Side-chain replacements in a minibinder against Fc receptor-like protein 5

The starting design is a helical minibinder of 93 residues that lays its second and third helices against Fc receptor-like protein 5 from Percomorphaceae. All structures and binding outcomes described here come from computation, and none has been measured.

Target sequence: MDQTSLLWLFVSSLLFCTTNQASLTVSPSRSQMFKGEFVSLSCEEDDSSAGWKLRRNTTRDTRKECEDGWGIPAGSSCNISYMLPWDSGVYWCESREGATSNRINITVTGKIRLWS

Starting binder sequence: NKKEKEEKEEEQFEKFLEKIEKDFEDLLKKAKEGKISKEELLDKYDKLEEKFVINHRKFLKKSKLSSEEKLKITHESIRKLIKFEQEVLEFLQ

Predicted starting complex, target first:
């Protein structure tokens, strides 16, 4: 193993040597959605025992979990099968002890009106 | 008891779906007859769409179905909603 490979192993270890971390991803990978779209949000976590939950704030919801009815849980993902403007808001993962992931601000527009 | 309550909630939700499907049909009929404007059609369509989705989510939250079964029911319901959307778009073009 040469010095370059050792450096990459060391840098990689530093980048992934964290615990109690999560990353929120959204599919499709953008923050602007149209009404009616299927959107999947996934909480990718380094420690499944930390109790990570997908949460959101909208005009109508405060810190609501997927299981509170805004989406359908599927493994590590929460699926919103039909986006509404009411789903616009801030989404994140939160651990039992209060650690948070990156936040994604999703905006939902009713583009169907623009097509008439 | 729980079993009776679940059957009653399913029956109520099925009646809601039948009613809201009729409301969509009546709305489009009024628009085709010229009784409401295209703007009124879109406003009222948006409200019916919202009502459909929100009540569907409320039903699924209360349901003891598995996540897989919830997704299947949701896909079936959304196909109906997409059909109405297509009919509205076809009328407007």
């Amino acid at each position: 193993m040469d010095q370059t490979s050792l450096l990459w192993l060391f840098v990689s270890s530093l980048l992934f040597c964290t615990t109690n971390q999560a990353s929120l991803t959204v599919s499709p990978s953008r923050s602007q959605m149209f009404k009616g779209e299927f959107v999947s949000l996934s909480c990718e976590e380094d420690d499944s025992s930390a109790g990570w939950k997908l949460r959101r704030n909208t005009t109508r919801d405060t810190r609501k979990e997927c299981e509170d009815g805004w989406g359908i849980p599927a493994g590590s993902s929460c699926n919103i099968s039909y986006m509404l403007p009411w789903d616009s808001g801030v989404y994140w993962c939160e651990s039992r002890e209060g650690a948070t992931s990156n936040r994604i601000n999703i905006t939902v527009t009713g583009k169907i009106r623009l097509w008439s | 008891n729980k079993k009776e309550k679940e059957e009653k909630e399913e029956e109520q939700f099925e009646k809601f779906l039948e009613k809201i499907e009729k409301d969509f049909e009546d709305l489009l009929k009024k628009a085709k007859e010229g009784k409401i404007s295209k703007e009124e059609l879109l406003d009222k369509y948006d409200k019916l769409e919202e009502k459909f989705v929100i009540n569907h989510r409320k039903f699924l939250k209360k349901s003891k179905l598995s996540s897989e079964e919830k997704l299947k029911i949701t896909h079936e319901s959304i196909r109906k909603l997409i059909k109405f959307e297509q009919e509205v778009l076809e009328f407007l073009q």

On the binder's second helix, Asp46 and Glu49 form salt bridges with target Lys35, and Glu49 also hydrogen bonds to target Tyr82. Binder Glu50, Val53 and Ile54 cover the target's Tyr82, Leu84 and Trp86, while binder Arg57 pairs with target Asp87. From the third helix, Lys70 and Leu71 rest against target Ile72, and Ile78 and Leu81 meet target Tyr82. Each trial makes replacements in the parent, the leading design at that point, and is compared with it.

Trial 1 combines S67N, I78A and L89V, and predicted binding is essentially unchanged. Binder residue 67 exchanges a hydrogen bond to the backbone of target Pro73 for simple contact. Ala78 still reaches target Tyr82 but no longer Ser81, and Val89 meets target Leu114. A large side chain therefore seems dispensable at binder position 78. The starting design remains the parent.

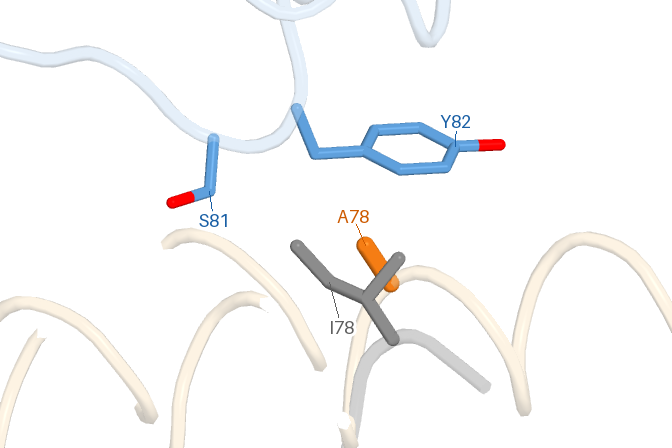
I78A beside target Ser81 and Tyr82, with the old side chain in gray, the new one in orange and target residues in blue. Here and below, any dashes link polar atoms that lie close in one sampled model; the text goes by what most predictions agree on, which may be fewer bonds.

Trial 2 introduces L71Q and I82H, and predicted binding is stronger. Binder Gln71 keeps the contact that leucine made with target Ile72. Binder Ile82 had no persistent partner, whereas His82 lies against target Gly36 and Tyr82. The gain may come from this added contact or from placing a polar amide near the target's Asn79 and Ser81, but the replacements are not tested separately. Both are carried forward.

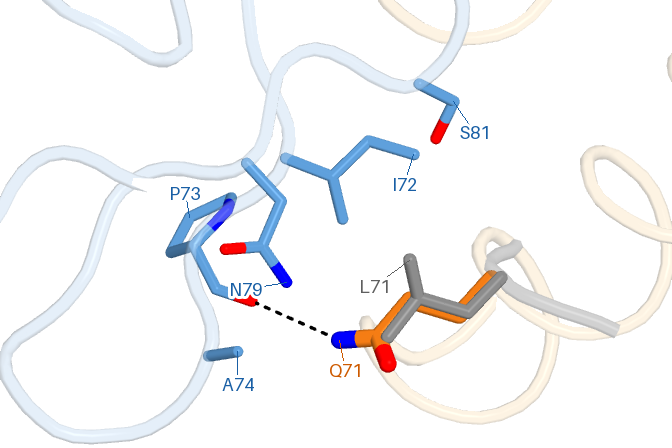
L71Q near target Ile72, Asn79 and Ser81.

In trial 3, R57H with L89A is predicted to be severely damaging. Despite lying near target Arg56, binder Arg57 forms a salt bridge with target Asp87 and a hydrogen bond to the backbone of target Tyr82. The shorter, mostly uncharged histidine makes neither and only grazes target Gly69 and Trp70. Binder Ala89 also loses leucine's contact with target Ile112. Since valine was tolerated at position 89 in trial 1, the missing arginine is the likelier cause.

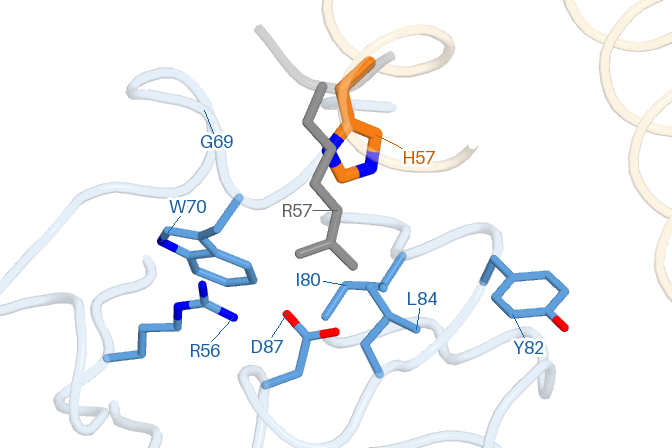
R57H among target Arg56, Gly69, Trp70, Tyr82 and Asp87.

Trial 4 tests S67W and K70Y, which together are computed to be highly unfavorable. Binder Trp67 gives up the hydrogen bond to target Pro73 and spreads over target Phe38, Ile72, Ala74 and Asn79. Binder Tyr70 retains target Ile72 and adds a hydrogen bond to target Ser81. On the second helix, however, Glu50 loses its hydrogen bond to target Trp86, and Lys61 loses the parent's salt bridge to target Asp68. The bulky rings may gain local contact at the cost of how the whole binder sits.

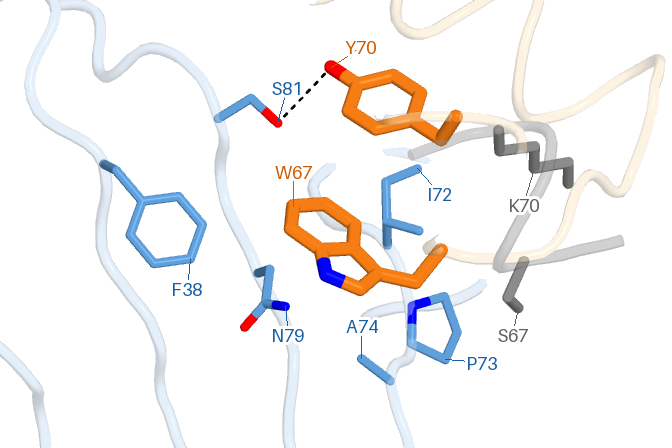
S67W and K70Y near target Phe38, Ile72, Pro73 and Ser81.

With E50I and L81V in trial 5, predicted binding is much weaker. Binder Ile50 still touches target Trp86, but it cannot accept a hydrogen bond from the indole as glutamate can. The shorter Val81 stays against target Tyr82, while binder Ile54 loses target Leu84 and Lys61 loses its salt bridge. Nonpolar contact alone appears insufficient at Trp86, although the valine may share responsibility.

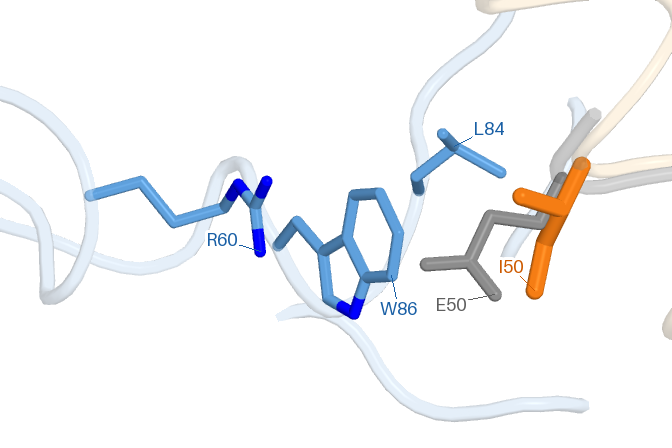
E50I beside target Leu84 and Trp86.

The variant in trial 6 carries E49F and H82D and underperforms in silico by a wide margin. Binder Phe49 touches target Gly36 and Tyr82 but lacks glutamate's salt bridge to Lys35 and hydrogen bond to Tyr82. Binder Asp82 makes no lasting contact where histidine did. The binder shifts, picking up target Leu114 and Trp115 while its Glu50 leaves Trp86, which suggests that one or both original residues help fix its position.

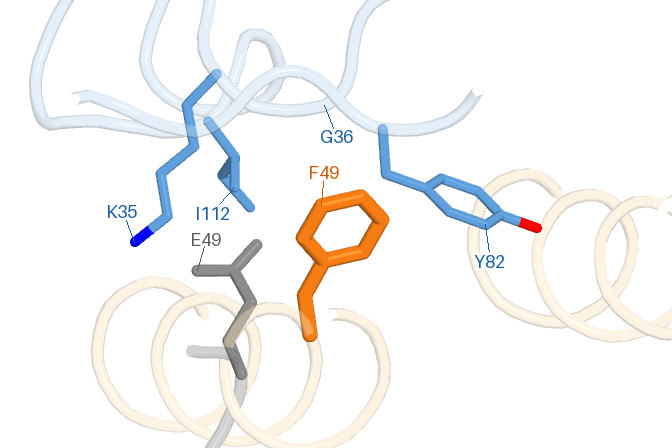
E49F near target Lys35, Gly36 and Tyr82.

Trial 7 brings together T74A, H75D and I78A, a set predicted to be beneficial. Binder Ala74 only brushes target Ile72, where threonine made firmer contact, and Ala78 fits against target Ser81 and Tyr82. Binder Asp75 hydrogen bonds to target Ser81, whereas His75 had no regular partner. The unchanged binder Gln71 now hydrogen bonds to target Asn79 and Ser81, although Ser67 loses its bond to target Pro73. Smaller side chains plausibly let the third helix settle where its polar groups can reach the target. I78A brought no gain in the combination of trial 1, so the credit stays with the set. This variant becomes the parent.

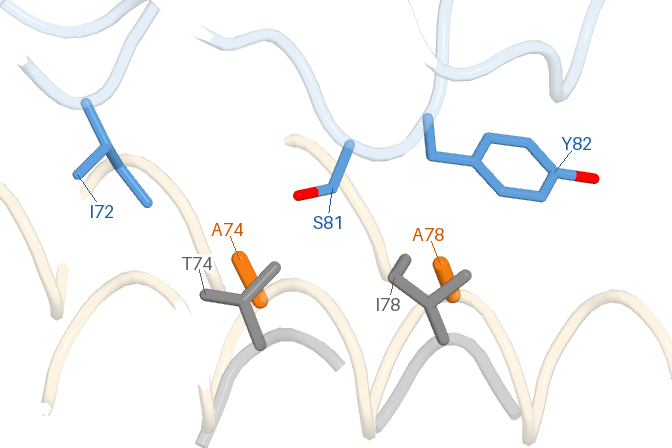
I78A and T74A facing target Ile72, Ser81 and Tyr82.

In trial 8, E49D, I54F and R57K are predicted to be strongly deleterious. No reliable binding arrangement emerges, so the new contacts cannot be described. Aspartate and lysine preserve charge but shorten the side chains that reached target Lys35 and Asp87, and phenylalanine adds bulk where isoleucine met target Leu84 and Trp86. Reach and shape may matter as much as charge here, though the individual effects are unresolved.

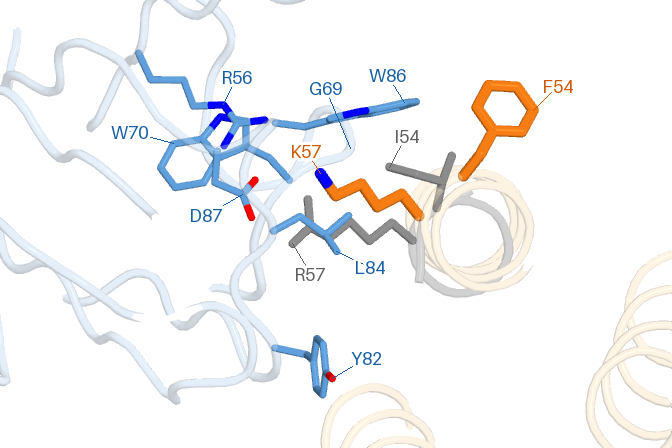
R57K and I54F, with the variant laid onto the parent's pose, near target Tyr82, Leu84, Trp86 and Asp87.

Trial 9 makes E49K, V53L and L81I, and predicted binding is far weaker. Binder Lys49 places a positive charge near target Lys35 and retains only glancing contact, with neither the salt bridge nor the hydrogen bond to target Tyr82. Binder Leu53 covers target Tyr82 and Leu84 as valine did, but Ile81 loses hold of that tyrosine. Charge reversal is a likely cause, perhaps compounded by poorer coverage of the ring.

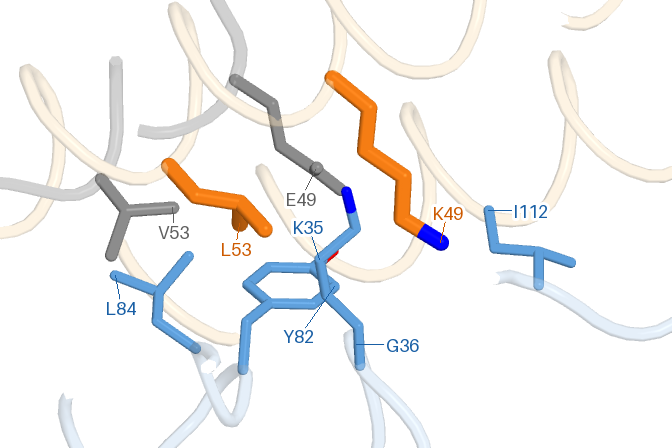
V53L and E49K near target Lys35, Tyr82 and Leu84.

The replacements in trial 10, L42V, S67N and F91H, are predicted to be neutral. Binder Val42 meets target Ile112 just as leucine did, Asn67 rests on target Pro73, and residue 91 has no consistent target contact in either form. These modest changes at the margins leave the central interactions in place, and the parent is kept.

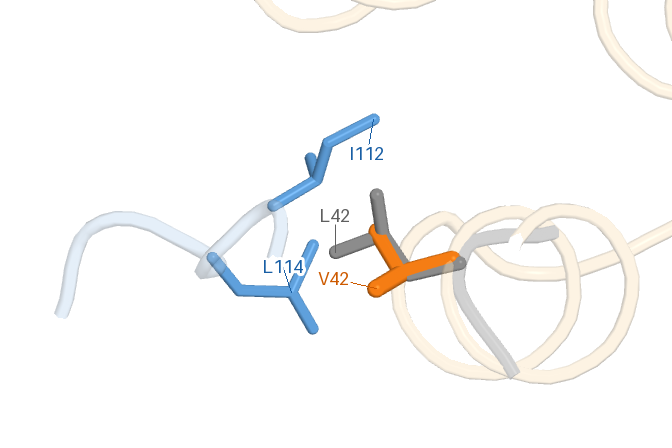
L42V near target Ile112 and Leu114.

Trial 11 pairs S67L with A78V and is computed to be unfavorable. Binder Leu67 contacts target Pro73 more fully than serine did, and Val78 keeps alanine's partners, target Ser81 and Tyr82. However, binder Lys70 and Gln71 both lose target Ile72, and Lys61 loses its salt bridge to target Asp68. Added bulk at either position may displace the third helix from the seating it has in this parent.

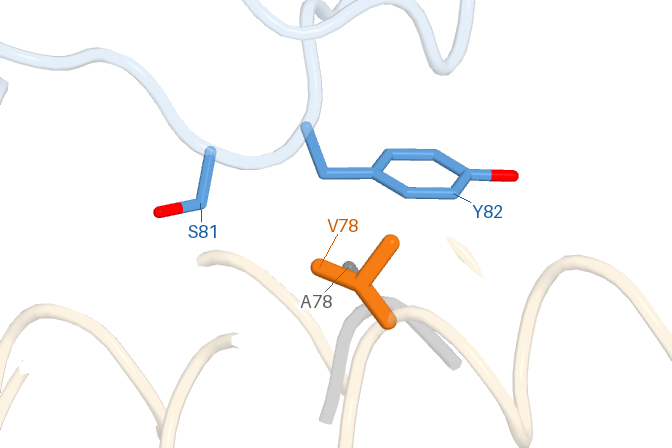
A78V against target Ser81 and Tyr82.

For trial 12, L28V, H82Q and L89I are predicted to be tolerated, with no gain. Binder residue 28 stays clear of the target, and residue 89 remains marginal. In this parent, binder His82 hydrogen bonds to the backbone of target Gly36, whereas Gln82 only skims Gly36 and target Tyr82. The contacts do not explain why this loss costs so little, but histidine appears not to be essential. The parent is retained.

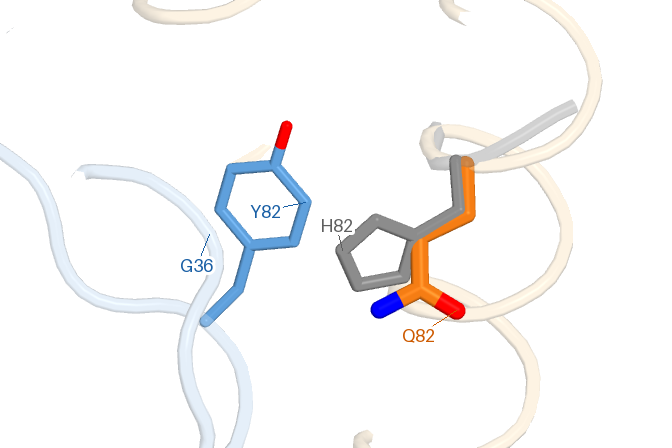
H82Q beside target Gly36 and Tyr82.

Trial 13, with K15Q and L42V, leaves predicted binding about the same. Binder residue 15 lies on the first helix and does not engage the target, and Val42 again preserves the contact with target Ile112. Either aliphatic side chain seems adequate there, and neither replacement is adopted.

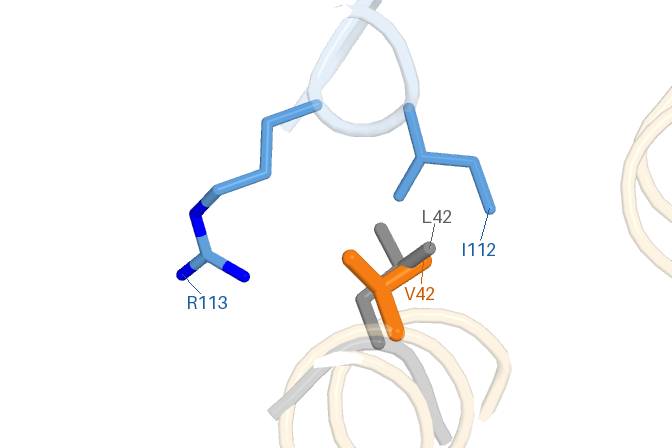
L42V near target Ile112 and Arg113.

In trial 14, the combination of S67Y and A74T underperforms in silico. Binder Tyr67 lies against target Ile72 and Pro73, and Thr74 against target Ile72 and Ser81, where the smaller residues made only light contact. Meanwhile, binder Gln71 loses its close fit to target Asn79, Ala78 loses target Ser81, and the Lys61 salt bridge disappears. As in trials 4 and 11, enlarging this face of the helix seems to disturb more useful contacts than it creates.

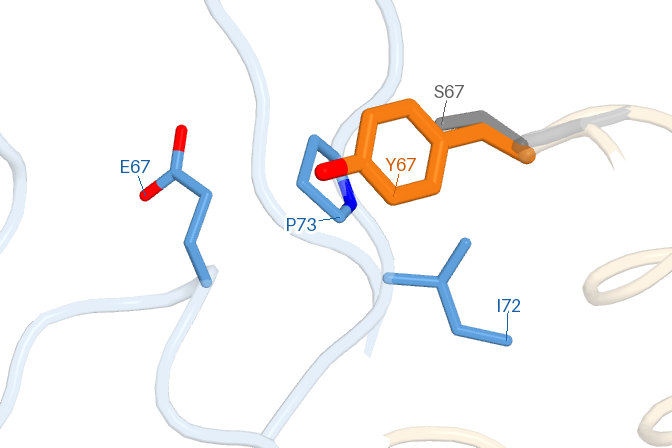
S67Y near target Glu67, Ile72 and Pro73.

Trial 15 substitutes K70L and D75L, and predicted binding is weaker. Binder Leu70 maintains lysine's contact with target Ile72. Binder Leu75 reaches target Phe38 but cannot make aspartate's hydrogen bond to target Ser81, and Gln71 loosens against target Ile72 and Asn79. This is consistent with a preference for polar partners around Ser81, although K70L may contribute.

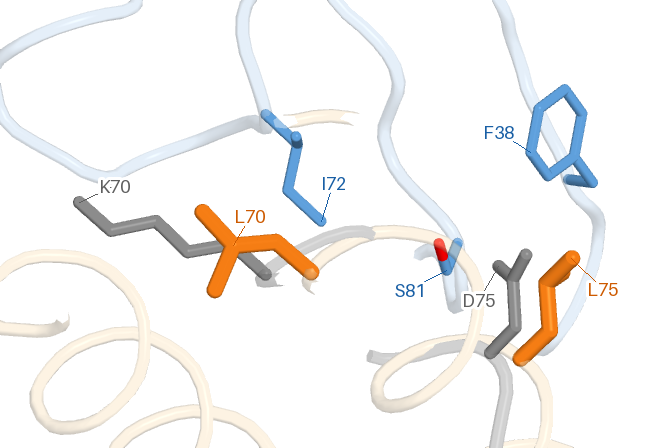
D75L and K70L near target Phe38, Ile72 and Ser81.

Trial 16 applies E49M, E50D and K61Y, which are predicted to be deleterious. Binder Met49 forfeits glutamate's polar interactions and has only slight contact with target Tyr82. Binder Asp50 pairs with target Lys35 but leaves Trp86. Binder Tyr61 lies along target Glu67, Asp68 and Gly69 without lysine's salt bridge. The new ion pair apparently does not make up for these losses.

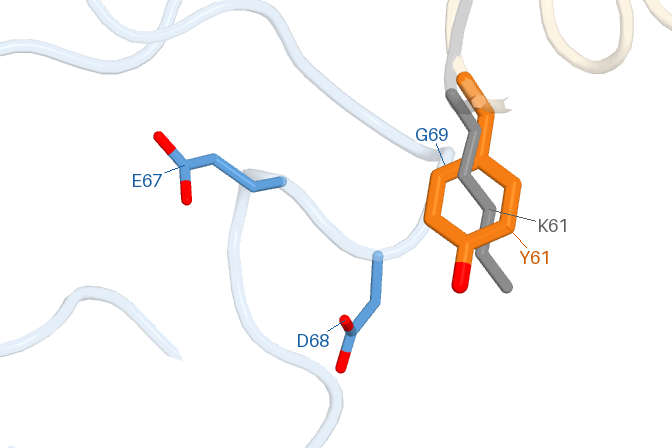
K61Y beside target Glu67, Asp68 and Gly69.

The best design overall is that of trial 7, carrying L71Q, T74A, H75D, I78A and I82H, all on the third helix. Its interface is modelled with confidence, and its predicted binding is much stronger than that of the starting design.

Final binder sequence: NKKEKEEKEEEQFEKFLEKIEKDFEDLLKKAKEGKISKEELLDKYDKLEEKFVINHRKFLKKSKLSSEEKQKIADESARKLHKFEQEVLEFLQ

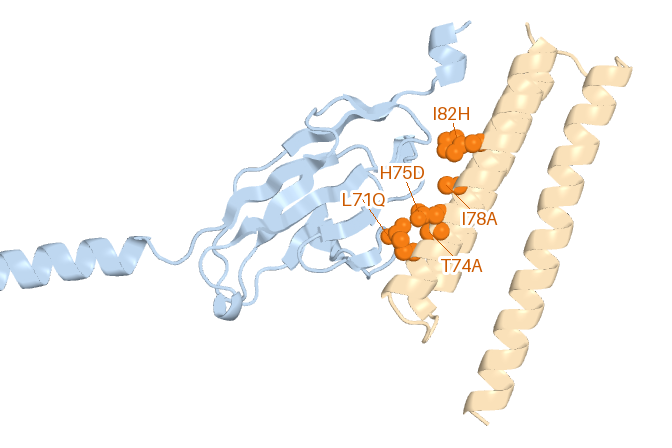
The final complex, with the target in pale blue, the binder in pale orange and side chains that differ from the start as orange spheres.

The predictions favor a binder that covers the target's Tyr82, Leu84 and Trp86 with aliphatic side chains, here Val53, Ile54 and Leu81, and surrounds them with charged residues of sufficient reach. On the binder, these are Glu49 for target Lys35 and Tyr82, Glu50 for Trp86 and Arg57 for Asp87, supported by Asp46 for Lys35 and Lys61 for Asp68. Every variant altering binder position 49, 50 or 57 fares worse, though always alongside other replacements.

On the third helix, the predictions favor alanines at 74 and 78, hydrogen-bonding residues at 71 and 75 facing target Asn79 and Ser81, and histidine or glutamine at 82 beside target Gly36. Binder positions 15, 28, 42, 89 and 91 accept some change. The models argue against bulky residues at binder position 67, shortening or reversing the key charged side chains, and trading polar interactions for additional hydrophobic contact.